Minibinder variants against multiubiquitin

The target was multiubiquitin from Burkholderiaceae, possibly a single domain of it.

Target sequence: MPIFYQKEDSRQVHTLDVPEYVTLVEIVRSVSGGVEVDLKVFEEDGDVVLTEEMLVEILRSKPHPKLHFHSHHELKVTVHFNGREITRTAPPAMTIHRLKQWADDRFGIDAAHAPEHVLQLSGTTERPAGSTHLGTLTPKHQHHVSFDLVPNERFQG

Starting binder sequence: SKAEYERTRAQFLELVYQIRLKIYNGQPVPQAMIEELERLAYLLRGNELMRRVFEHVMKEIRAAQ

This is the structural model for those sequences.
């Protein structure tokens, strides 16, 4: 069955065809090119590292499962808006969409005004798509990522 | 002991990977590997998931022969 995934320091969405009752060792080795590495596996927007049992349940219950592979279990995430700064820990499989929802809530931006802003990587002009895992945006050995909540020039409300 | 059980489970899962890799590459699965898989599966027989993994891998081995 096909699964989709993203990984640390790479924004490409990959596919992998897996056997029935695939194991964590198998999928980690497939992603790492056969190298024995300590990678942690998450479901997209999942808060915890997968166990063998959780993997089986995800693959049985979902038609298009999407996973994330990362060397660490959490990131520190900072969002800036209008001179204010908020910070949280996040699993690396958290999507931009989910982070945006959190930031909107914390800054008091209601649903009617949410489309007026977008997350942009601090120090860049890059605006990752909503399905992007936070862990794809961190270079190896970096456990922190920072965003600016900026006006969405394409939205006029 | 719990530590011994976890080590046995880790050995079993590693062996499953190696066996499936051989099957994927069209290589024969040595009888010694099959016998070791059976031994580890017996030690893990109280774990329903490990039993199901074992059963599926054995079906794949038989289909590849």
């Amino acid at each position: 069955m096909p699964i989709f995934y993203q990984k640390e320091d790479s924004r490409q969405v990959h596919t992998l065809d897996v056997p029935e009752y695939v194991t964590l060792v198998e999928i980690v080795r497939s992603v790492s090119g056969g190298v024995e590495v300590d990678l942690k596996v998450f479901e997209e927007d999942g808060d915890v590292v997968l166990t063998e049992e959780m993997l089986v349940e995800i693959l049985r219950s979902k038609p298009h499962p999407k996973l994330h592979f990362h060397s660490h279990h959490e990131l520190k995430v900072t969002v800036h808006f209008n001179g204010r700064e908020i910070t949280r820990t996040a699993p690396p499989a958290m999507t931009i969409h989910r982070l945006k929802q959190w930031a909107d809530d914390r800054f008091g931006i209601d649903a009617a005004h949410a489309p007026e802003h977008v997350l942009q990587l601090s120090g860049t002009t890059e605006r990752p798509a909503g399905s992007t895992h936070l862990g794809t945006l961190t270079p190896k050995h970096q456990h922190h990522v920072s965003f600016d909540l900026v006006p969405n020039e394409r939205f006029q409300g | 002991s719990k530590a011994e059980y976890e080590r046995t489970r880790a050995q079993f899962l590693e062996l499953v990977y190696q066996i499936r890799l051989k099957i994927y590459n069209g290589q024969p699965v040595p009888q010694a590997m099959i016998e070791e898989l059976e031994r580890l599966a017996y030690l893990l027989r109280g774990n329903e998931l490990m039993r199901r993994v074992f059963e599926h891998v054995m079906k794949e081995i038989r289909a590849a022969q």

All structures and binding effects below were predicted rather than measured, and experiments might show something different.

The first design, Arg9Lys, Leu13Val and Val53Ile, gave a predicted loss against the starting binder, which remained the parent. In the parent's first helix, Leu13 lay against target Thr23 and Glu52, while Arg9 had no lasting contact. In its third helix, Val53 touched target Tyr21. The variant could not be placed reliably, so its contacts offered no explanation.

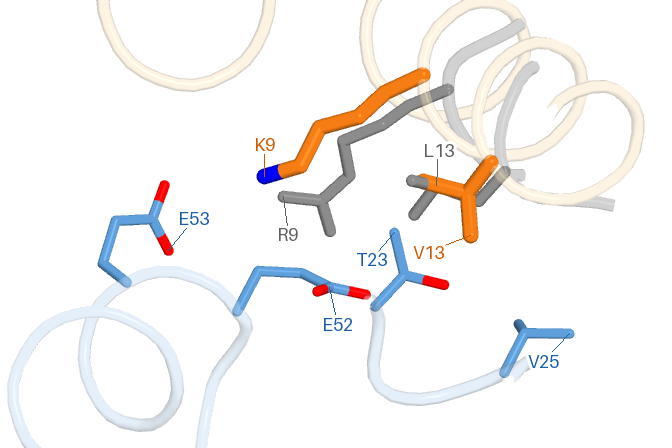
Leu13Val and Arg9Lys near target Thr23, Val25, Glu52 and Glu53, with old side chains gray, new ones orange and target residues blue. Only one of the repeated predictions is pictured each time, with dashes for its possible hydrogen bonds; the discussion ignores those that don't recur across predictions.

With Val16Thr, Arg20Lys and Leu49Ala, computed binding went down. Binder Val16 had only grazed target Thr23 and Glu26, while binder Leu49 had rested on target Tyr21, Glu52, Glu53 and Val56. Arg20, in the binder's first helix, had touched target Pro19, formed a salt bridge with target Glu26 and hydrogen bonded to the target backbone at Glu20 and Tyr21. Lysine keeps the charge but lacks arginine's broad array of hydrogen bond donors, a possible cause that the uncertain new pose could not confirm.

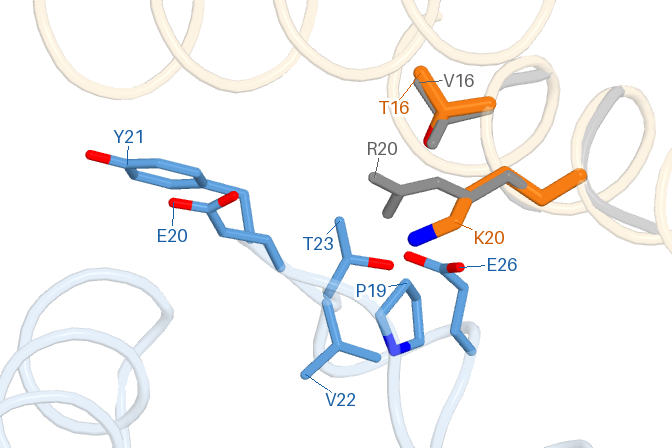
Arg20Lys and Val16Thr laid onto the parent's pose, with target Pro19 through Thr23 and Glu26.

Combining Leu13Val, Leu49Ala and Val53Ile improved predicted binding, and this design became the parent. Binder Val13 still met target Thr23 and Glu52. The smaller Ala49 kept only target Glu53 and Val56, while Ile53 reached target Thr23 and Val56 as well as Tyr21. Binder Asn47 gained a hydrogen bond to target Glu53, and binder Met50 came against target Glu52. Less bulk at 49 and more at 53 may have let the third helix settle better. All three replacements had appeared in losing designs, so their company evidently mattered.

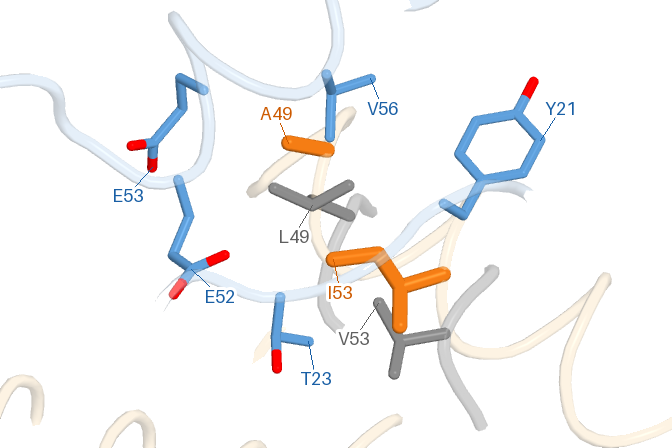
Leu49Ala and Val53Ile with target Tyr21, Thr23, Glu52, Glu53 and Val56.

Arg9Lys with Arg52Met produced a large predicted gain, and both were carried forward. Binder Arg9 had by now formed a salt bridge with target Glu53, which lysine kept while also nestling against that residue. In the binder's third helix, Arg52 had touched target Tyr21 but sat close to the like charge of target Arg60. Neutral Met52 lay against both, plausibly exchanging repulsion for packing, though neither replacement was tested alone. Binder Val13 also picked up target Val25, and binder Ile53 lost target Tyr21.

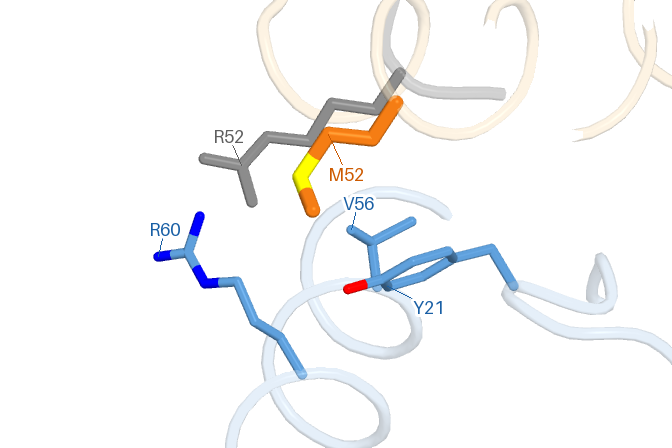
Arg52Met with target Tyr21, Val56 and Arg60.

Glu14Asp and Arg20His were strongly disfavored by the calculation. In the parent, Glu14 and Arg20 tied the first helix to target Arg29 and Glu26 through salt bridges. The variant took a different pose, with Asp14 touching target Ala129 and hydrogen bonding to target Ser131, and His20 touching and hydrogen bonding to target His64. The shorter side chains may have been unable to reach the original partners.

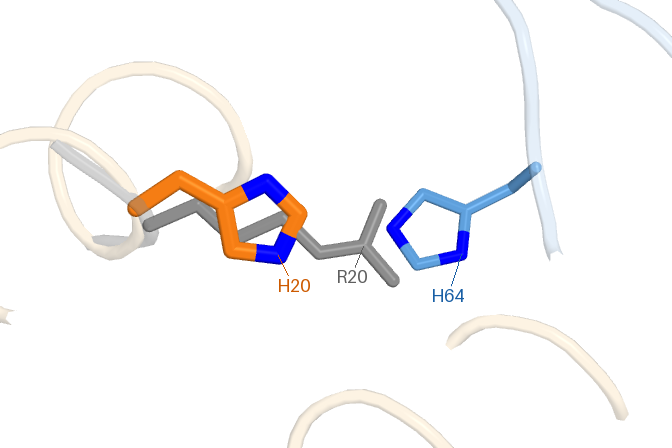
Arg20His with target His64, the parent laid onto the new pose.

The next design carried Gln18Asn, His56Phe and Val57Ile, and predicted binding was greatly reduced. Of these binder residues, only His56 in the third helix had made steady contact, with target Glu20 and Tyr21. No dependable pose emerged, but a nonpolar ring may have suited the neighboring glutamate less well than histidine did.

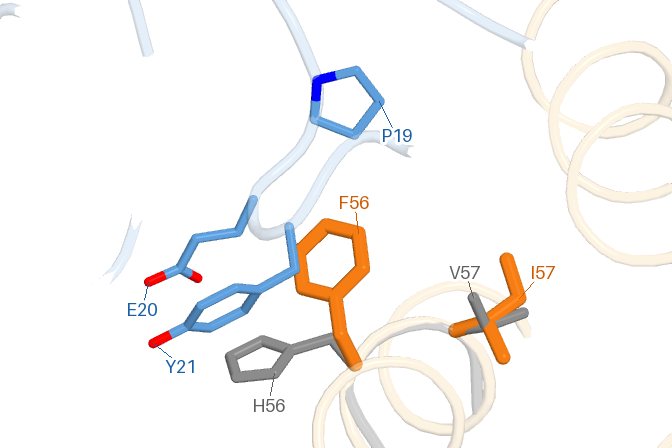
His56Phe and Val57Ile laid onto the parent's pose, with target Pro19, Glu20 and Tyr21.

Glu38Gln and Met52Lys left predicted binding about unchanged, and the parent was kept. Position 38, in the binder's second helix, had no steady contact before or after. Lys52 retained target Tyr21 but lost the contact with target Arg60. A positive charge thus returned at little apparent cost, which suggested that charge removal alone did not explain the earlier gain.

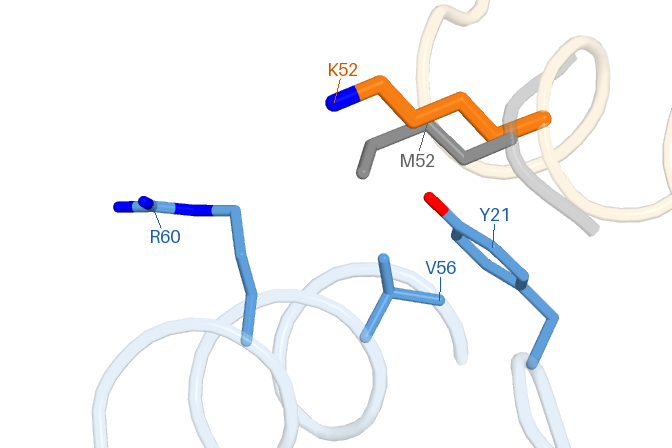
Met52Lys with target Tyr21, Val56 and Arg60.

Ile53Phe together with His56Phe was predicted to destabilize the complex severely. Binder Ile53 had fitted against target Thr23 and Val56, and binder His56 against target Glu20 and Tyr21, but the variant's placement was uncertain. A rigid ring at 53 may have been too bulky, although His56Phe, shared with an earlier large loss, could also have been responsible.

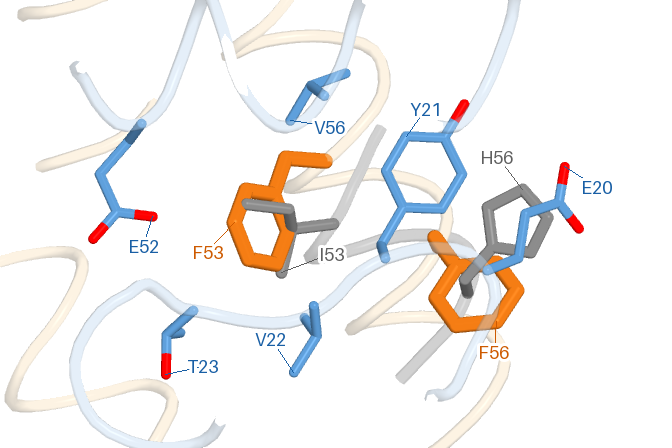
Ile53Phe and His56Phe with target Glu20, Tyr21, Thr23 and Val56.

For Lys9Asn, Glu14Gln and Ala49Leu, computed binding went down sharply. The neutral amides could not reproduce the salt bridges from binder Lys9 to target Glu53 and from binder Glu14 to target Arg29. Leucine also restored bulk where alanine had met target Glu53 and Val56. With no reliable pose, the lost charge pairs were a reasonable but unproven explanation.

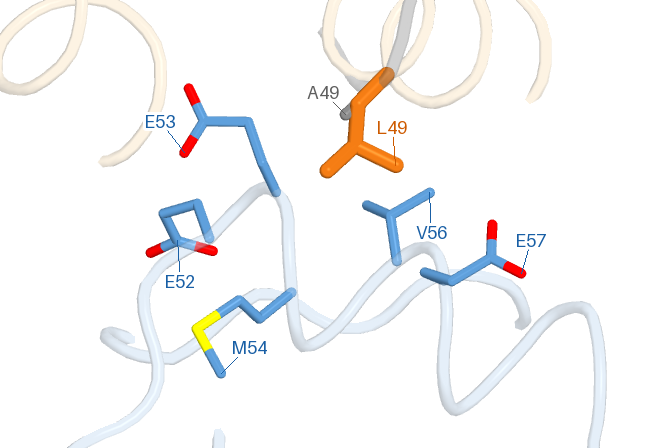
Ala49Leu laid onto the parent's pose, with target Glu52, Glu53, Val56 and Glu57.

Ile53Tyr and His56Asp brought a large predicted loss. Tyrosine put a large ring where isoleucine had met target Thr23 and Val56, and aspartate put a negative charge where histidine had adjoined target Glu20. Crowding, repulsion or both may have kept the design from finding a well-defined position.

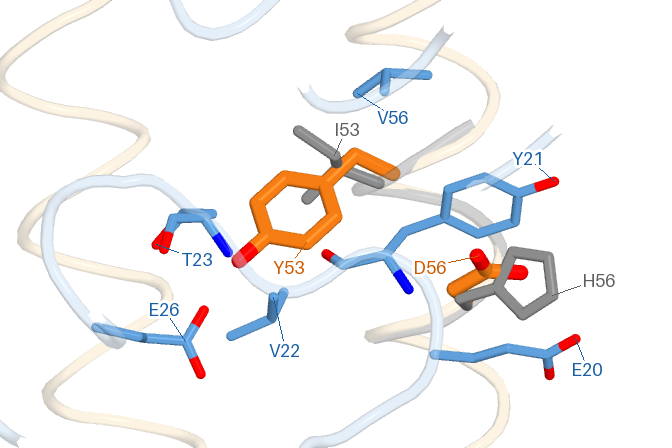
Ile53Tyr and His56Asp laid onto the parent's pose, with target Glu20, Tyr21, Thr23 and Val56.

A design with Tyr17Phe, Arg20Glu and Met50Glu was heavily disfavored by the calculation. Its own contacts were uncertain, but in the parent Arg20 had paired with target Glu26 and Met50 had touched target Glu52, so both new glutamates probably faced like charges. Binder Tyr17 had lain across target Val25, Glu26 and Arg29, and the effect of removing its hydroxyl could not be separated out.

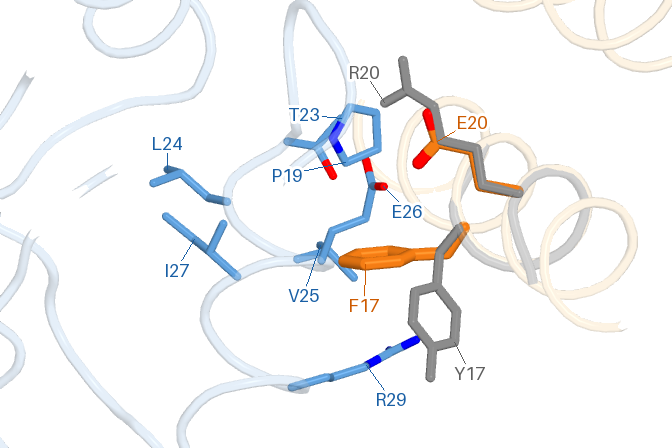
Tyr17Phe and Arg20Glu laid onto the parent's pose, with target Pro19, Val25, Glu26 and Arg29.

After Arg20His, Glu48Ile and Ala49Gly, predicted binding was much reduced. The design, which had no trustworthy pose, gave up the arginine that had bonded to the target backbone and the glutamate that had formed a salt bridge with target Arg60. Glycine also removed the methyl group facing target Glu53 and Val56 and may have loosened the binder's third helix.

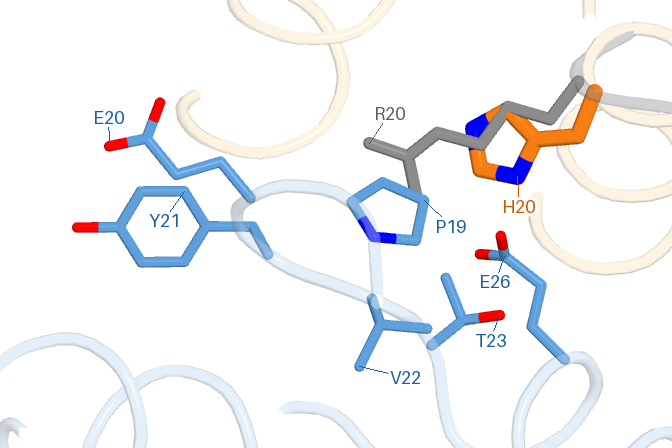
Arg20His laid onto the parent's pose, with target Pro19 through Thr23 and Glu26.

Asn47His and Ile53Met were predicted to destabilize the complex substantially. In the binder loop before the third helix, Asn47 had hydrogen bonded to target Glu53, whereas His47 found no steady partner. Met53 kept target Thr23 but exchanged target Val56 for Tyr21, and binder Val13 lost target Val25. A new hydrogen bond from binder Tyr5 to target Glu53 and a contact between binder Lys9 and target Glu52 apparently did not compensate.

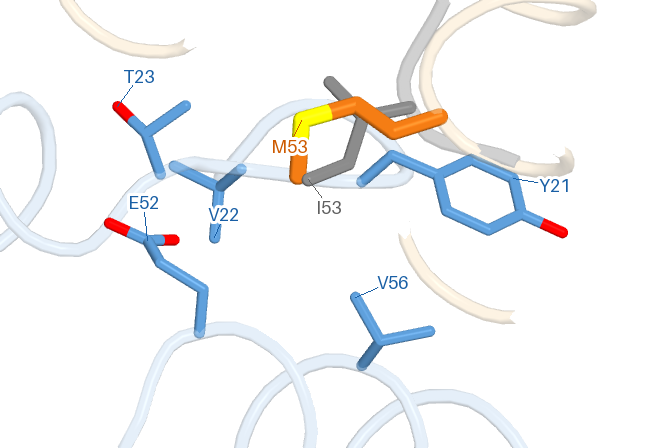
Ile53Met with target Tyr21, Thr23, Glu52 and Val56.

Phe12Leu, Tyr24Phe and Gly46Glu resulted in a predicted loss. None of these binder positions steadily touched the target before or after, so the contacts did not explain it. An indirect effect was possible, through the first helix at 12 and 24 or through the loop, where glycine permits unusual backbone angles.

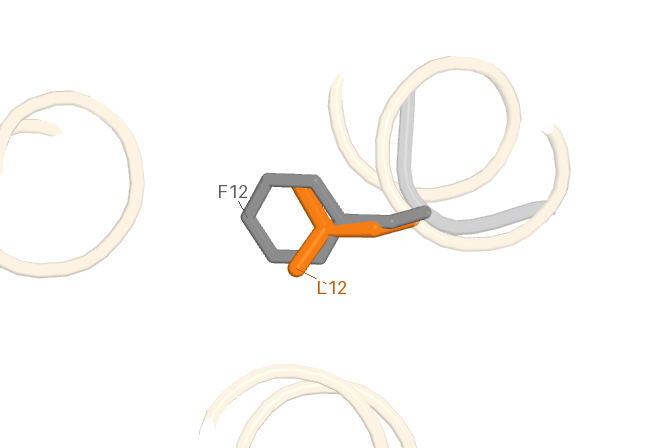
Phe12Leu, with no target residue close enough to be drawn.

With Glu14Trp, Ala49Lys and Glu60Arg, computed binding fell steeply. Tryptophan could not keep the salt bridge to target Arg29, and lysine may have been too long for alanine's place against target Glu53 and Val56, despite the nearby negative charge. Binder Glu60 had only brushed target Pro19 and Glu20. The variant was too poorly positioned to distinguish these effects.

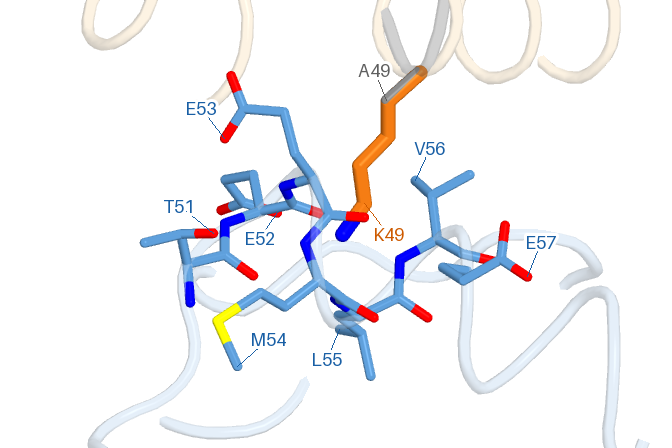
Ala49Lys laid onto the parent's pose, with target Thr51 through Glu57.

The pair Arg20Val and Ile53Gln gave a large predicted loss. Valine could supply neither the salt bridge to target Glu26 nor arginine's hydrogen bonds to the target backbone. Glutamine brought a polar amide to the site against target Thr23 and Val56. Either might have accounted for the lack of a clear binding mode.

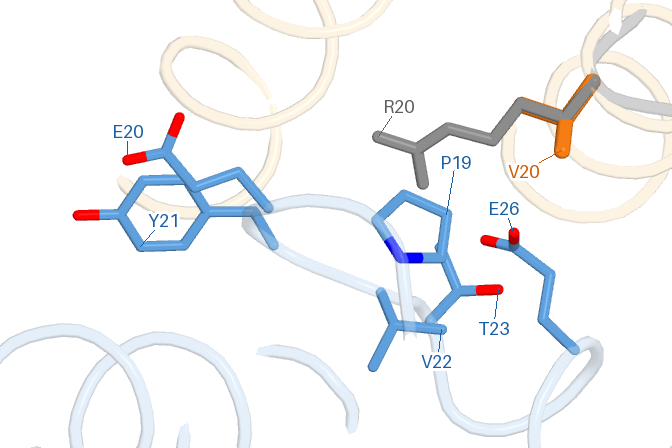
Arg20Val laid onto the parent's pose, with target Pro19 through Thr23 and Glu26.

Arg20Ile with Met52Tyr greatly reduced predicted binding. Isoleucine lacked the polar group that had held target Glu20, Tyr21 and Glu26, and tyrosine put a rigid ring where flexible methionine had met target Tyr21 and Arg60. The new contacts could not be established, but every design lacking binder Arg20 had fared worse, which made its removal the likelier cause.

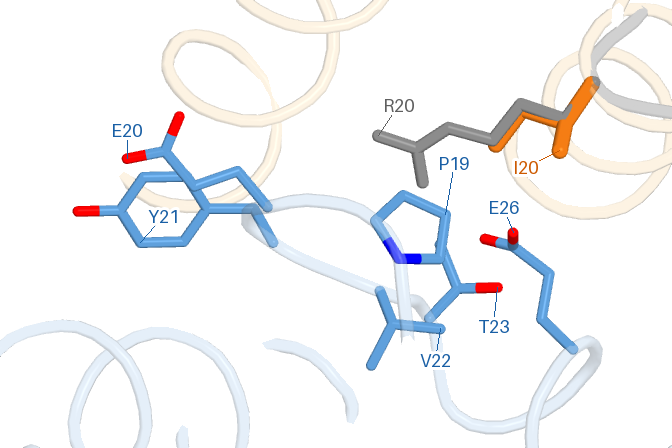
Arg20Ile laid onto the parent's pose, with target Pro19 through Thr23 and Glu26.

The best design overall was the fourth, which carried Arg9Lys, Leu13Val, Leu49Ala, Arg52Met and Val53Ile. It showed a large predicted gain over the start and a confidently modelled interface.

Final binder sequence: SKAEYERTKAQFVELVYQIRLKIYNGQPVPQAMIEELERLAYLLRGNEAMRMIFEHVMKEIRAAQ

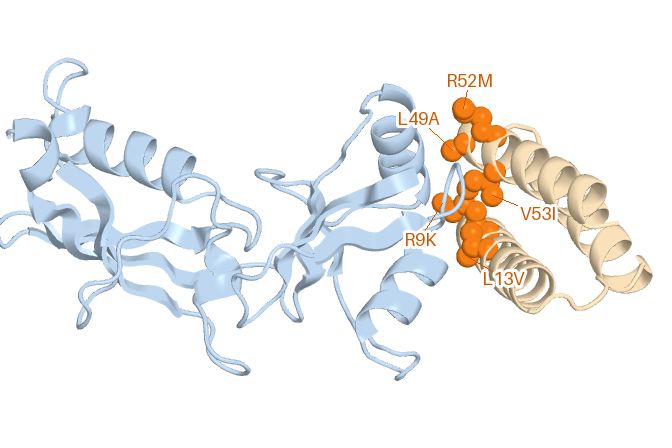
The whole final complex, with the target pale blue, the binder pale orange and side chains that differ from the start as orange spheres.

Because replacements always came in groups, the preferences at single positions remained inferences. On the binder's first helix, the predictions favored arginine at 20, to engage target Glu26 and the backbone of target Glu20 and Tyr21. Around it, the favored design paired Glu14 with target Arg29 and Lys9 with target Glu53, while Val13 and Tyr17 covered the surface around target Val25.

In the binder's third helix and the preceding loop, the predictions favored a small alanine at 49 and a branched, nonpolar isoleucine at 53, both against target Val56. A long, flexible methionine or lysine at 52 suited target Tyr21. Binder Asn47, Glu48, Met50 and His56 completed the interface at target Glu53, Arg60, Glu52 and Glu20, respectively. The calculation disfavored designs that replaced binder Arg20 or His56, removed salt bridges or the Asn47 hydrogen bond, set acidic side chains opposite target glutamates, or put aromatic residues, methionine or glutamine at binder position 53.